Fitting a minibinder to a cyclase/dehydrase-like protein

A patch of exposed hydrophobic side chains bordered by arginines poses an awkward chemical problem: a binder has to cover the greasy surface without stranding the neighboring charges away from water. That was the site here, on a cyclase/dehydrase-like protein from Cyanophyceae, and the binder was a 70-residue design with three helices. All structures and binding effects below were computed, and none was measured.

Target sequence: MSQELEALAELAELEQLEPAGEPTLEPGVSVERLNRWERRIQAEILIPHPVAPVWQVLTDYEALADFIPNLAVSRRLAHPEAKIRLEQVGTQPLLKINFRARVVVDIEEIYPQQIHFTCVAGDFSRFDGAWHLHPEATATRLSYAVHLRPRANLPVRWIEGRITRGIQVNLLAIRQRVGQLMVP

Starting binder: SYPYTEEDERLLAMIIDYVEFYRANGGGTEDPEEDALDLALAEELLRRFVRAVGSPEVARAVEAAFYRSL

Predicted starting complex, target first:
């Protein structure tokens, strides 16, 4: 009881946020405000490796939870037409409550440069977008774009910062994972 | 200790989302009308949480932490 009360009483102190502004993380992020409930977010990172290992990391869907921070589940679901359907669950423990966000997406691969996803279930009424892999000599420019709307009537600007930081962290994690595959 | 319902968890998560947003923006943005709408919604969510949670101790702690963050 006292531990729970202490955690709740420190709510404002548990939020370690900087004033608004671009983070110092390498991946660039841009956000387009469509309305109070929708955002289009774009981000990119340069990965110093060819497209093939980047594609391998991104399309190893059930291994994503091994290295993406706060991704608890990344599981391929059965699909009646043998298409790719992926369930992903992000979690963040806070105050002894395990907050979760769930999305189920259908994936279309356009090998070797595009992975498109469309939300079919979960905590967003819209979660659609794509990964693009652009070869640049011996490197890959990896971009991510998503159009999202939370299912709850939540002003999306409340979670925009958390989402953009998460995307940047995930891009860095992907780069690190690709680098690990390239080490003998 | 208090077992949270699914509604308790959703309300608390939304309140925390607002607090994080509020602090990240230094208490306001370039749009004061939207800022006012956000605060009004967050206070409504807090009132719903206080009503739904079965522990007056938890309710007071969350309410105090919310207003301290403003």
């Amino acid at each position: 009881m006292s531990q729970e009360l202490e955690a709740l009483a420190e709510l404002a102190e548990l939020e370690q946020l900087e004033p608004a502004g671009e983070p110092t993380l390498e991946p660039g992020v841009s956000v387009e405000r469509l309305n109070r409930w929708e955002r289009r977010i774009q981000a990119e990172i340069l990965i110093p490796h060819p497209v093939a290992p980047v594609w391998q990391v991104l399309t190893d869907y059930e291994a994503l939870a091994d290295f993406i921070p706060n991704l608890a589940v990344s599981r391929r679901l059965a699909h009646p037409e043998a298409k790719i359907r992926l369930e992903q669950v992000g979690t963040q423990p806070l105050l002894k409550i395990n907050f979760r966000a769930r999305v189920v997406v259908d994936i279309e691969e356009i090998y070797p440069q595009q992975i498109h996803f469309t939300c079919v279930a979960g905590d967003f009424s819209r979660f659609d977008g794509a990964w693009h892999l652009h070869p640049e000599a011996t490197a890959t420019r990896l971009s991510y774009a998503v159009h999202l709307r939370p299912r709850a009537n939540l002003p999306v600007r409340w979670i925009e910062g958390r989402i953009t930081r998460g995307i940047q962290v995930n891009l860095l994690a992907i780069r690190q994972r690709v680098g690990q595959l390239m080490v003998p | 200790s208090y077992p949270y319902t699914e509604e308790d968890e959703r309300l608390l998560a939304m309140i925390i989302d607002y607090v994080e947003f509020y602090r990240a923006n230094g208490g306001g943005t370039e749009d004061p009308e939207e800022d006012a709408l956000d605060l009004a919604l967050a206070e409504e969510l807090l009132r719903r949480f206080v009503r739904a949670v079965g522990s007056p101790e938890v309710a007071r702690a969350v309410e105090a932490a919310f207003y301290r963050s403003l």

Each design made one swap in the binder and was compared with the working design, meaning the best so far. The first swap was F21A, in helix 1, where the phenylalanine had rested against target R157 and W158. The calculation strongly disfavored it. The binder could no longer be placed reliably, which suggested that a methyl group was a poor substitute for a ring covering the tryptophan and the arginine's carbon chain.

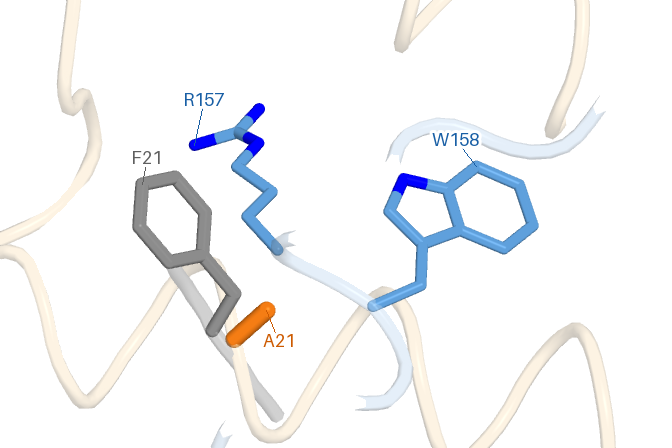
F21A beside target R157 and W158, with the old side chain gray, the new one orange and target residues blue. These views use one predicted model apiece and draw its polar contacts as dashes; a bond that most other predictions lack is treated as absent in the text.

A13F, also in helix 1, replaced an alanine that touched target F99. This ranked higher and became the working design. The new ring reached target I97 as well as F99, although binder E20 lost its contact with target L17. The alanine had probably left hydrophobic surface on these strand residues uncovered, with room for something larger.

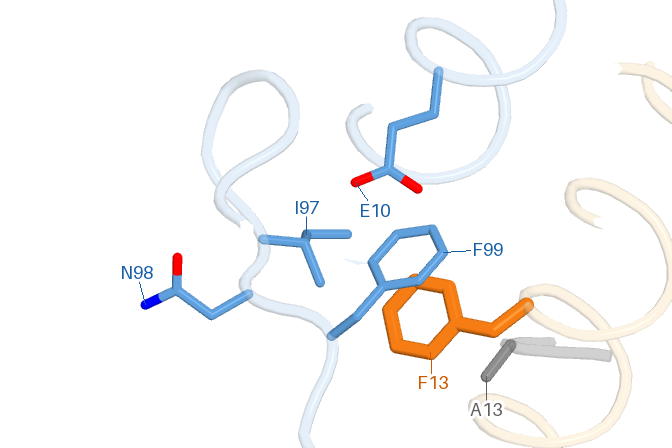
A13F with target E10, I97, N98 and F99.

In helix 2, E34V removed a glutamate that formed salt bridges with target R33, R36 and R157 and also made a backbone hydrogen bond to R157. The design ranked lower and was set aside. Valine kept only a packing contact with R157, and the salt bridges from binder D35 to target R157 and from binder D38 to target R36 disappeared too. The glutamate seemed to organize a network of charges that a nonpolar side chain could not maintain.

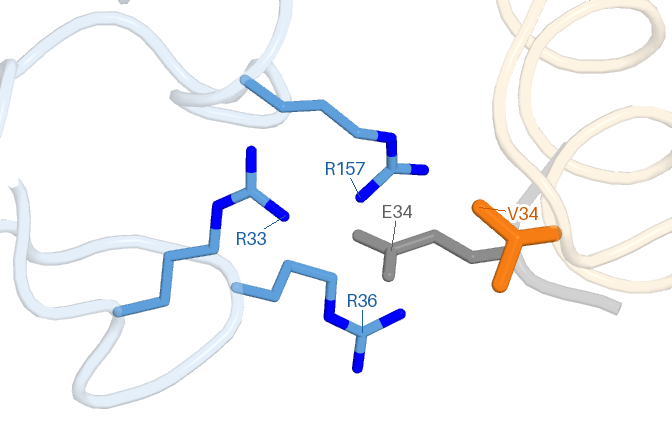
E34V among target R33, R36 and R157.

F21G stripped away the whole side chain that lay against target R157 and W158. It ranked far lower, with no dependable binding geometry. As with alanine, the missing ring was the likely cause, and glycine may also have loosened the helix.

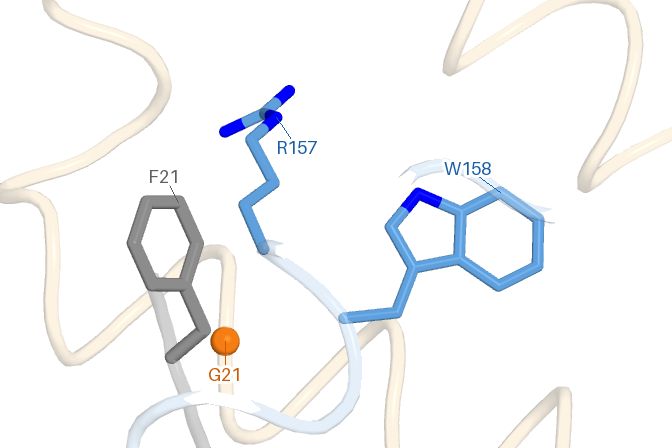
F21G next to target R157 and W158.

F21H put a smaller, more polar ring in place of the same phenylalanine, facing target R157 and W158. This was disfavored, though less severely than alanine or glycine. Histidine still touched both residues and added a hydrogen bond to the R157 backbone. A flat ring apparently preserved the fit, but the new bond did not seem to repay the loss of hydrophobic surface. F21 stayed.

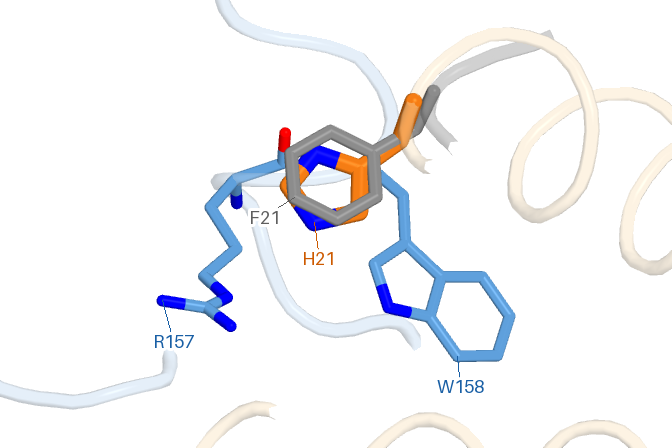
F21H against target R157 and W158.

R10E reversed the charge of a helix 1 residue that had no lasting contact with the target. The ranking hardly moved, and the swap was not kept. Glutamate found no steady partner either, which probably explained the indifference, although binder I16 picked up a contact with target L11.

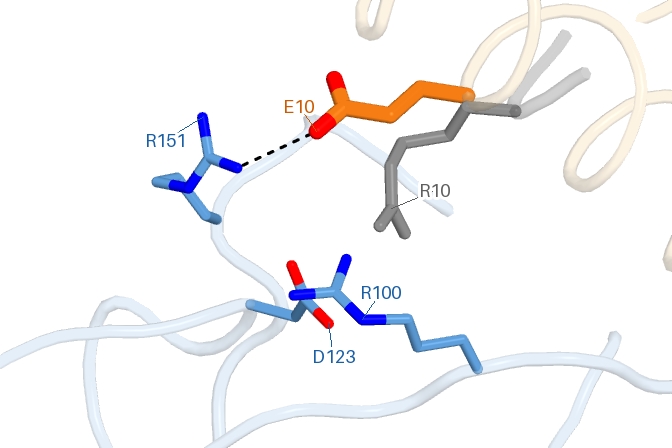
R10E, shown with target R100, D123 and R151.

In the binder's N-terminal loop, Y2F took the hydroxyl off a tyrosine that made no consistent target contact. The calculation treated the two as about equal, so Y2 remained. The phenylalanine leaned on target E4, but a ring against an acidic residue presumably had little to offer.

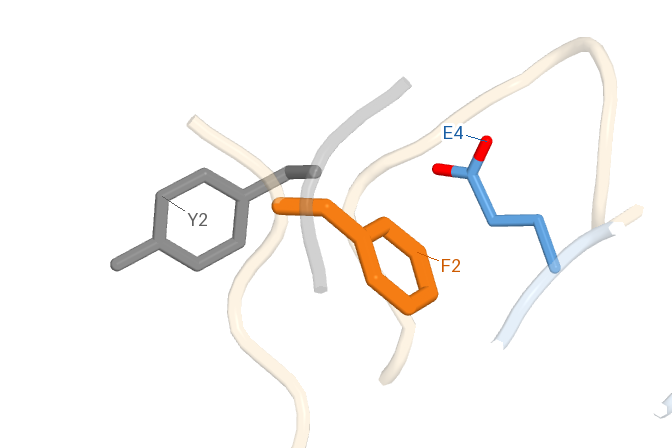
Y2F near target E4.

R68Q, in helix 3, replaced an arginine that formed a salt bridge with target E15. The design ranked about level with the working design and was not adopted. Glutamine only grazed E15, so the ion pair appeared dispensable, perhaps because water competes well for charges at the edge of an interface.

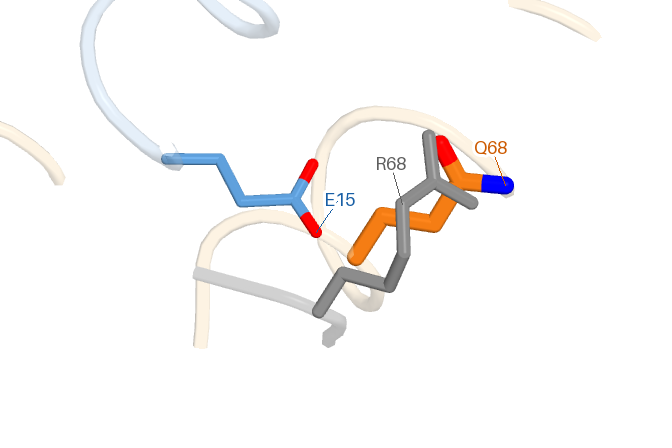
R68Q beside target E15.

Back in helix 1, Y18L exchanged the tyrosine lying against target W158 for a branched aliphatic residue. It was heavily disfavored, and the model no longer settled on a convincing complex. Hydrophobicity alone did not seem sufficient here, as leucine lacks the reach and flat face of a ring.

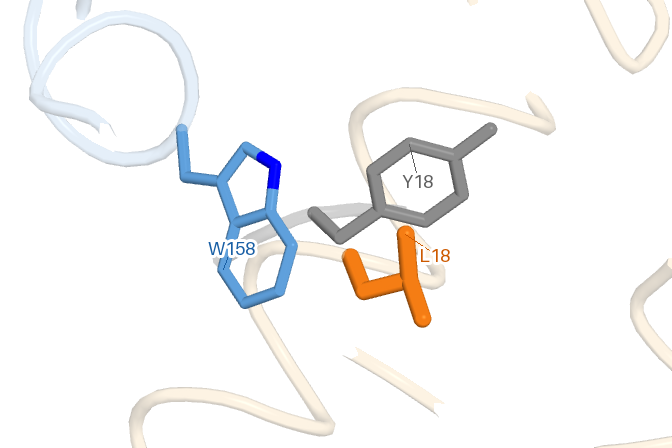
Y18L next to target W158.

V62A trimmed a helix 3 valine that contacted target L11. The ranking fell steeply, and the binder's position on the target became uncertain. That small contact hardly explained so large a drop. The valine may also have supported the binder's own helix packing, but this design could not separate the two roles.

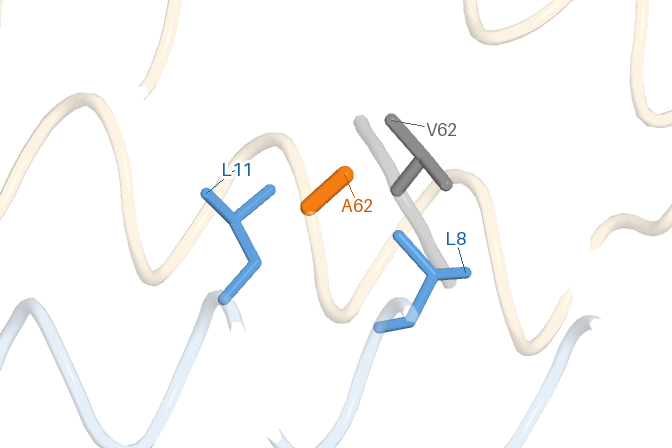
V62A with target L8 and L11.

R23L changed a helix 1 arginine that hydrogen-bonded to the backbone of target L14 and L17 and lay against target E15. The calculation had no real preference, and R23 was retained. Leucine gave up the hydrogen bonds and nestled against L14, so a nonpolar contact may have roughly offset the polar ones, or neither mattered much.

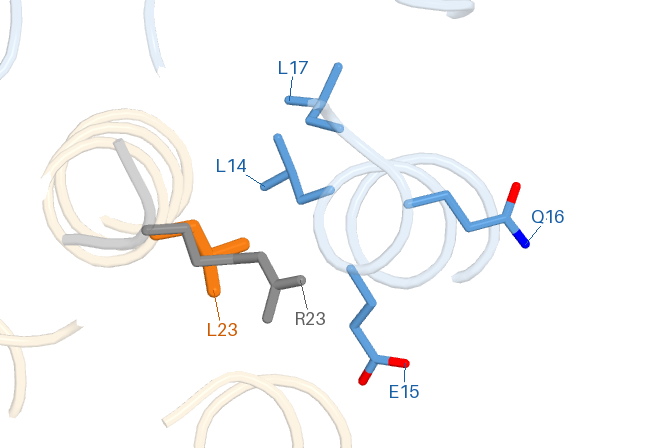
R23L alongside target L14, E15, Q16 and L17.

Y18M offered target W158 a long, flexible side chain in place of the tyrosine ring it had been touching. This design ranked much lower and was dropped. Methionine still reached W158, and binder Y22 gained a hydrogen bond to target R157, so the contacts alone did not account for the result. Taken with leucine, it suggested that the size and rigid shape of the ring mattered.

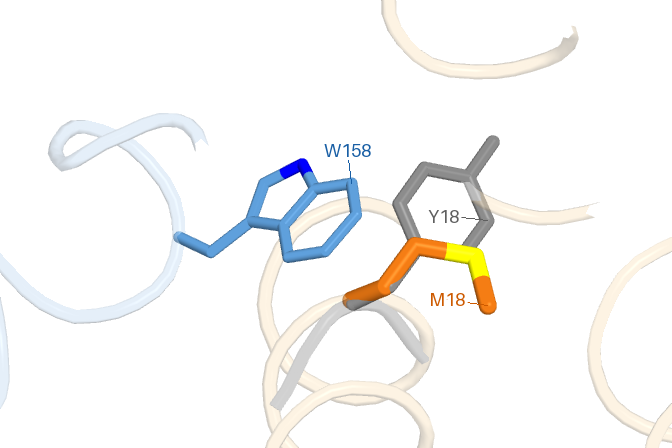
Y18M against target W158.

D17F replaced a helix 1 aspartate that formed a salt bridge with target R162 while sitting against target W158 and I159. The calculation favored the swap, and A13F/D17F became the working design. The phenylalanine lost the salt bridge, kept W158 and I159, and reached target F99, while binder F13 gained a contact with target L94. Burying a carboxylate among hydrophobic residues costs it its water, and the ion pair had probably not covered that cost. A ring there could instead join the strand and helix parts of the target's patch.

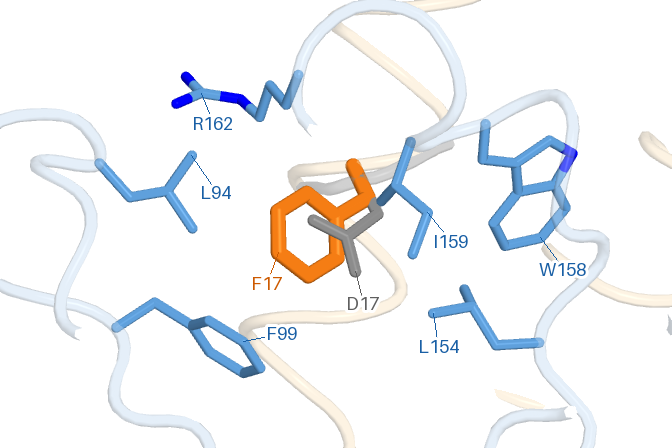
D17F with target L94, F99, L154, W158, I159 and R162.

F17M then exchanged that new ring, with its contacts to target F99, W158 and I159, for methionine. The ranking was essentially unchanged, and F17 stayed. Methionine touched target I159 and R162, and the binder shifted so that its Y4, E9 and L12 met target I97 while its F13 lost that contact. Position 17 seemed to need nonpolar bulk more than aromaticity, though the shift made the comparison less clean.

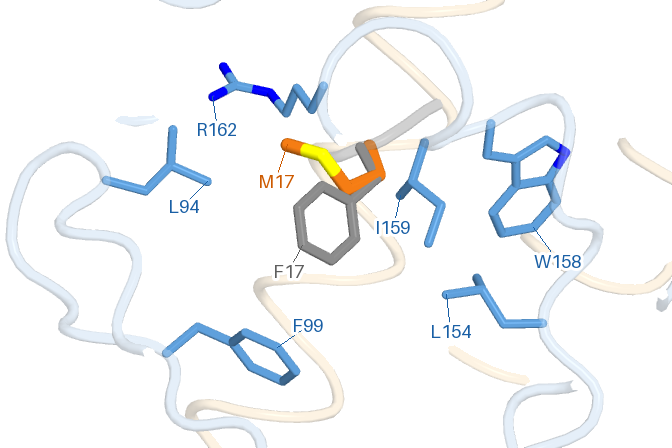
F17M with target L94, F99, L154, W158, I159 and R162.

Y18F removed only the hydroxyl from the tyrosine facing target W158. It was neither favored nor disfavored, and was not carried forward. Phenylalanine kept the W158 contact, and binder S69 gained one with target E15. Set beside leucine and methionine, which were tried before D17F, this pointed to the ring as the useful part of Y18.

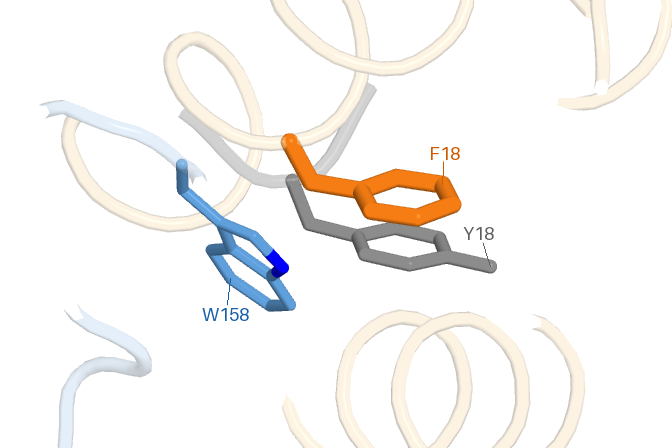
Y18F beside target W158.

V58P put proline into helix 3, where the valine had no regular target partner. The design ranked about the same, so V58 was kept. Proline just brushed target E4. Elsewhere, binder E20 touched target A20, and binder R23 and S69 hydrogen-bonded to the backbone of target L17 and E15, respectively. Proline was probably tolerated because the position lies near the start of the helix, where its missing amide hydrogen matters little.

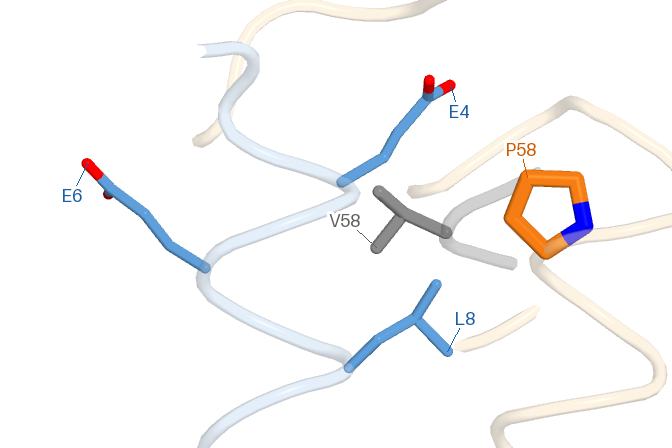
V58P near target E4, E6 and L8.

L37E gave a negative charge to a helix 2 position whose leucine rested on target R36. It made no appreciable difference to the ranking and was left out. The glutamate formed a salt bridge with R36, but binder E34 lost its own bridge to that arginine, while binder Y4 gained a contact with target A7. The arginine appeared simply to have traded partners.

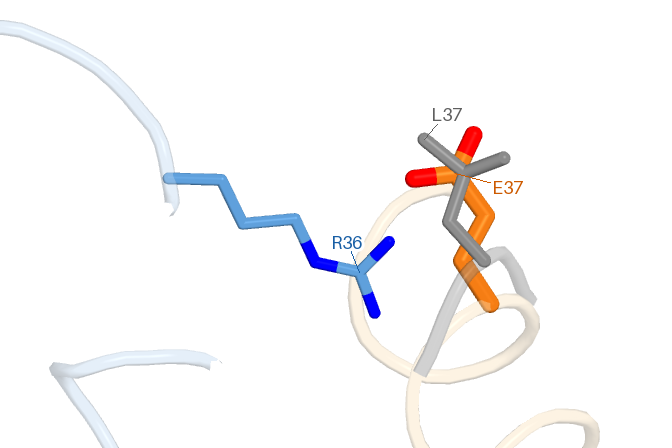
L37E next to target R36.

The best design overall was A13F/D17F. It ranked far higher than the starting binder, and its interface was predicted with confidence.

Final binder: SYPYTEEDERLLFMIIFYVEFYRANGGGTEDPEEDALDLALAEELLRRFVRAVGSPEVARAVEAAFYRSL

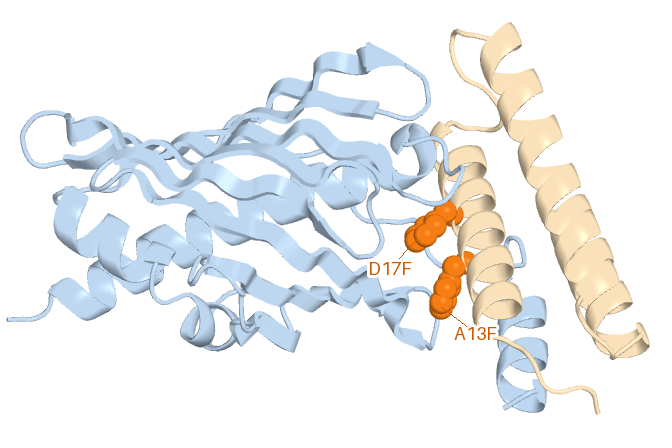
The final complex, with the target pale blue, the binder pale orange and the A13F/D17F side chains as orange spheres.

For this target, the predictions favor a continuous hydrophobic face on binder helix 1. Position 13 did better with phenylalanine than alanine over target L94, I97 and F99, and position 17 with a large nonpolar residue near target I159, either phenylalanine or methionine. Around target W158 the preference was for aromatic rings: tyrosine or phenylalanine at binder position 18, and phenylalanine at 21. Binder L41 and L45 also covered that tryptophan, though they were never varied. On helix 2, the predictions favor keeping E34 facing target R33, R36 and R157, with binder D35 and D38 completing the acidic cluster.

The calculations argue against shrinking binder F21 or V62, making position 21 polar, putting an aliphatic residue at 18 or neutralizing E34. They also argue against a charge in the hydrophobic patch, as with binder D17, even when it has a salt bridge partner. The swaps at binder positions 2, 10, 23, 37, 58 and 68 did little to predicted binding, so those look like the places with the most freedom.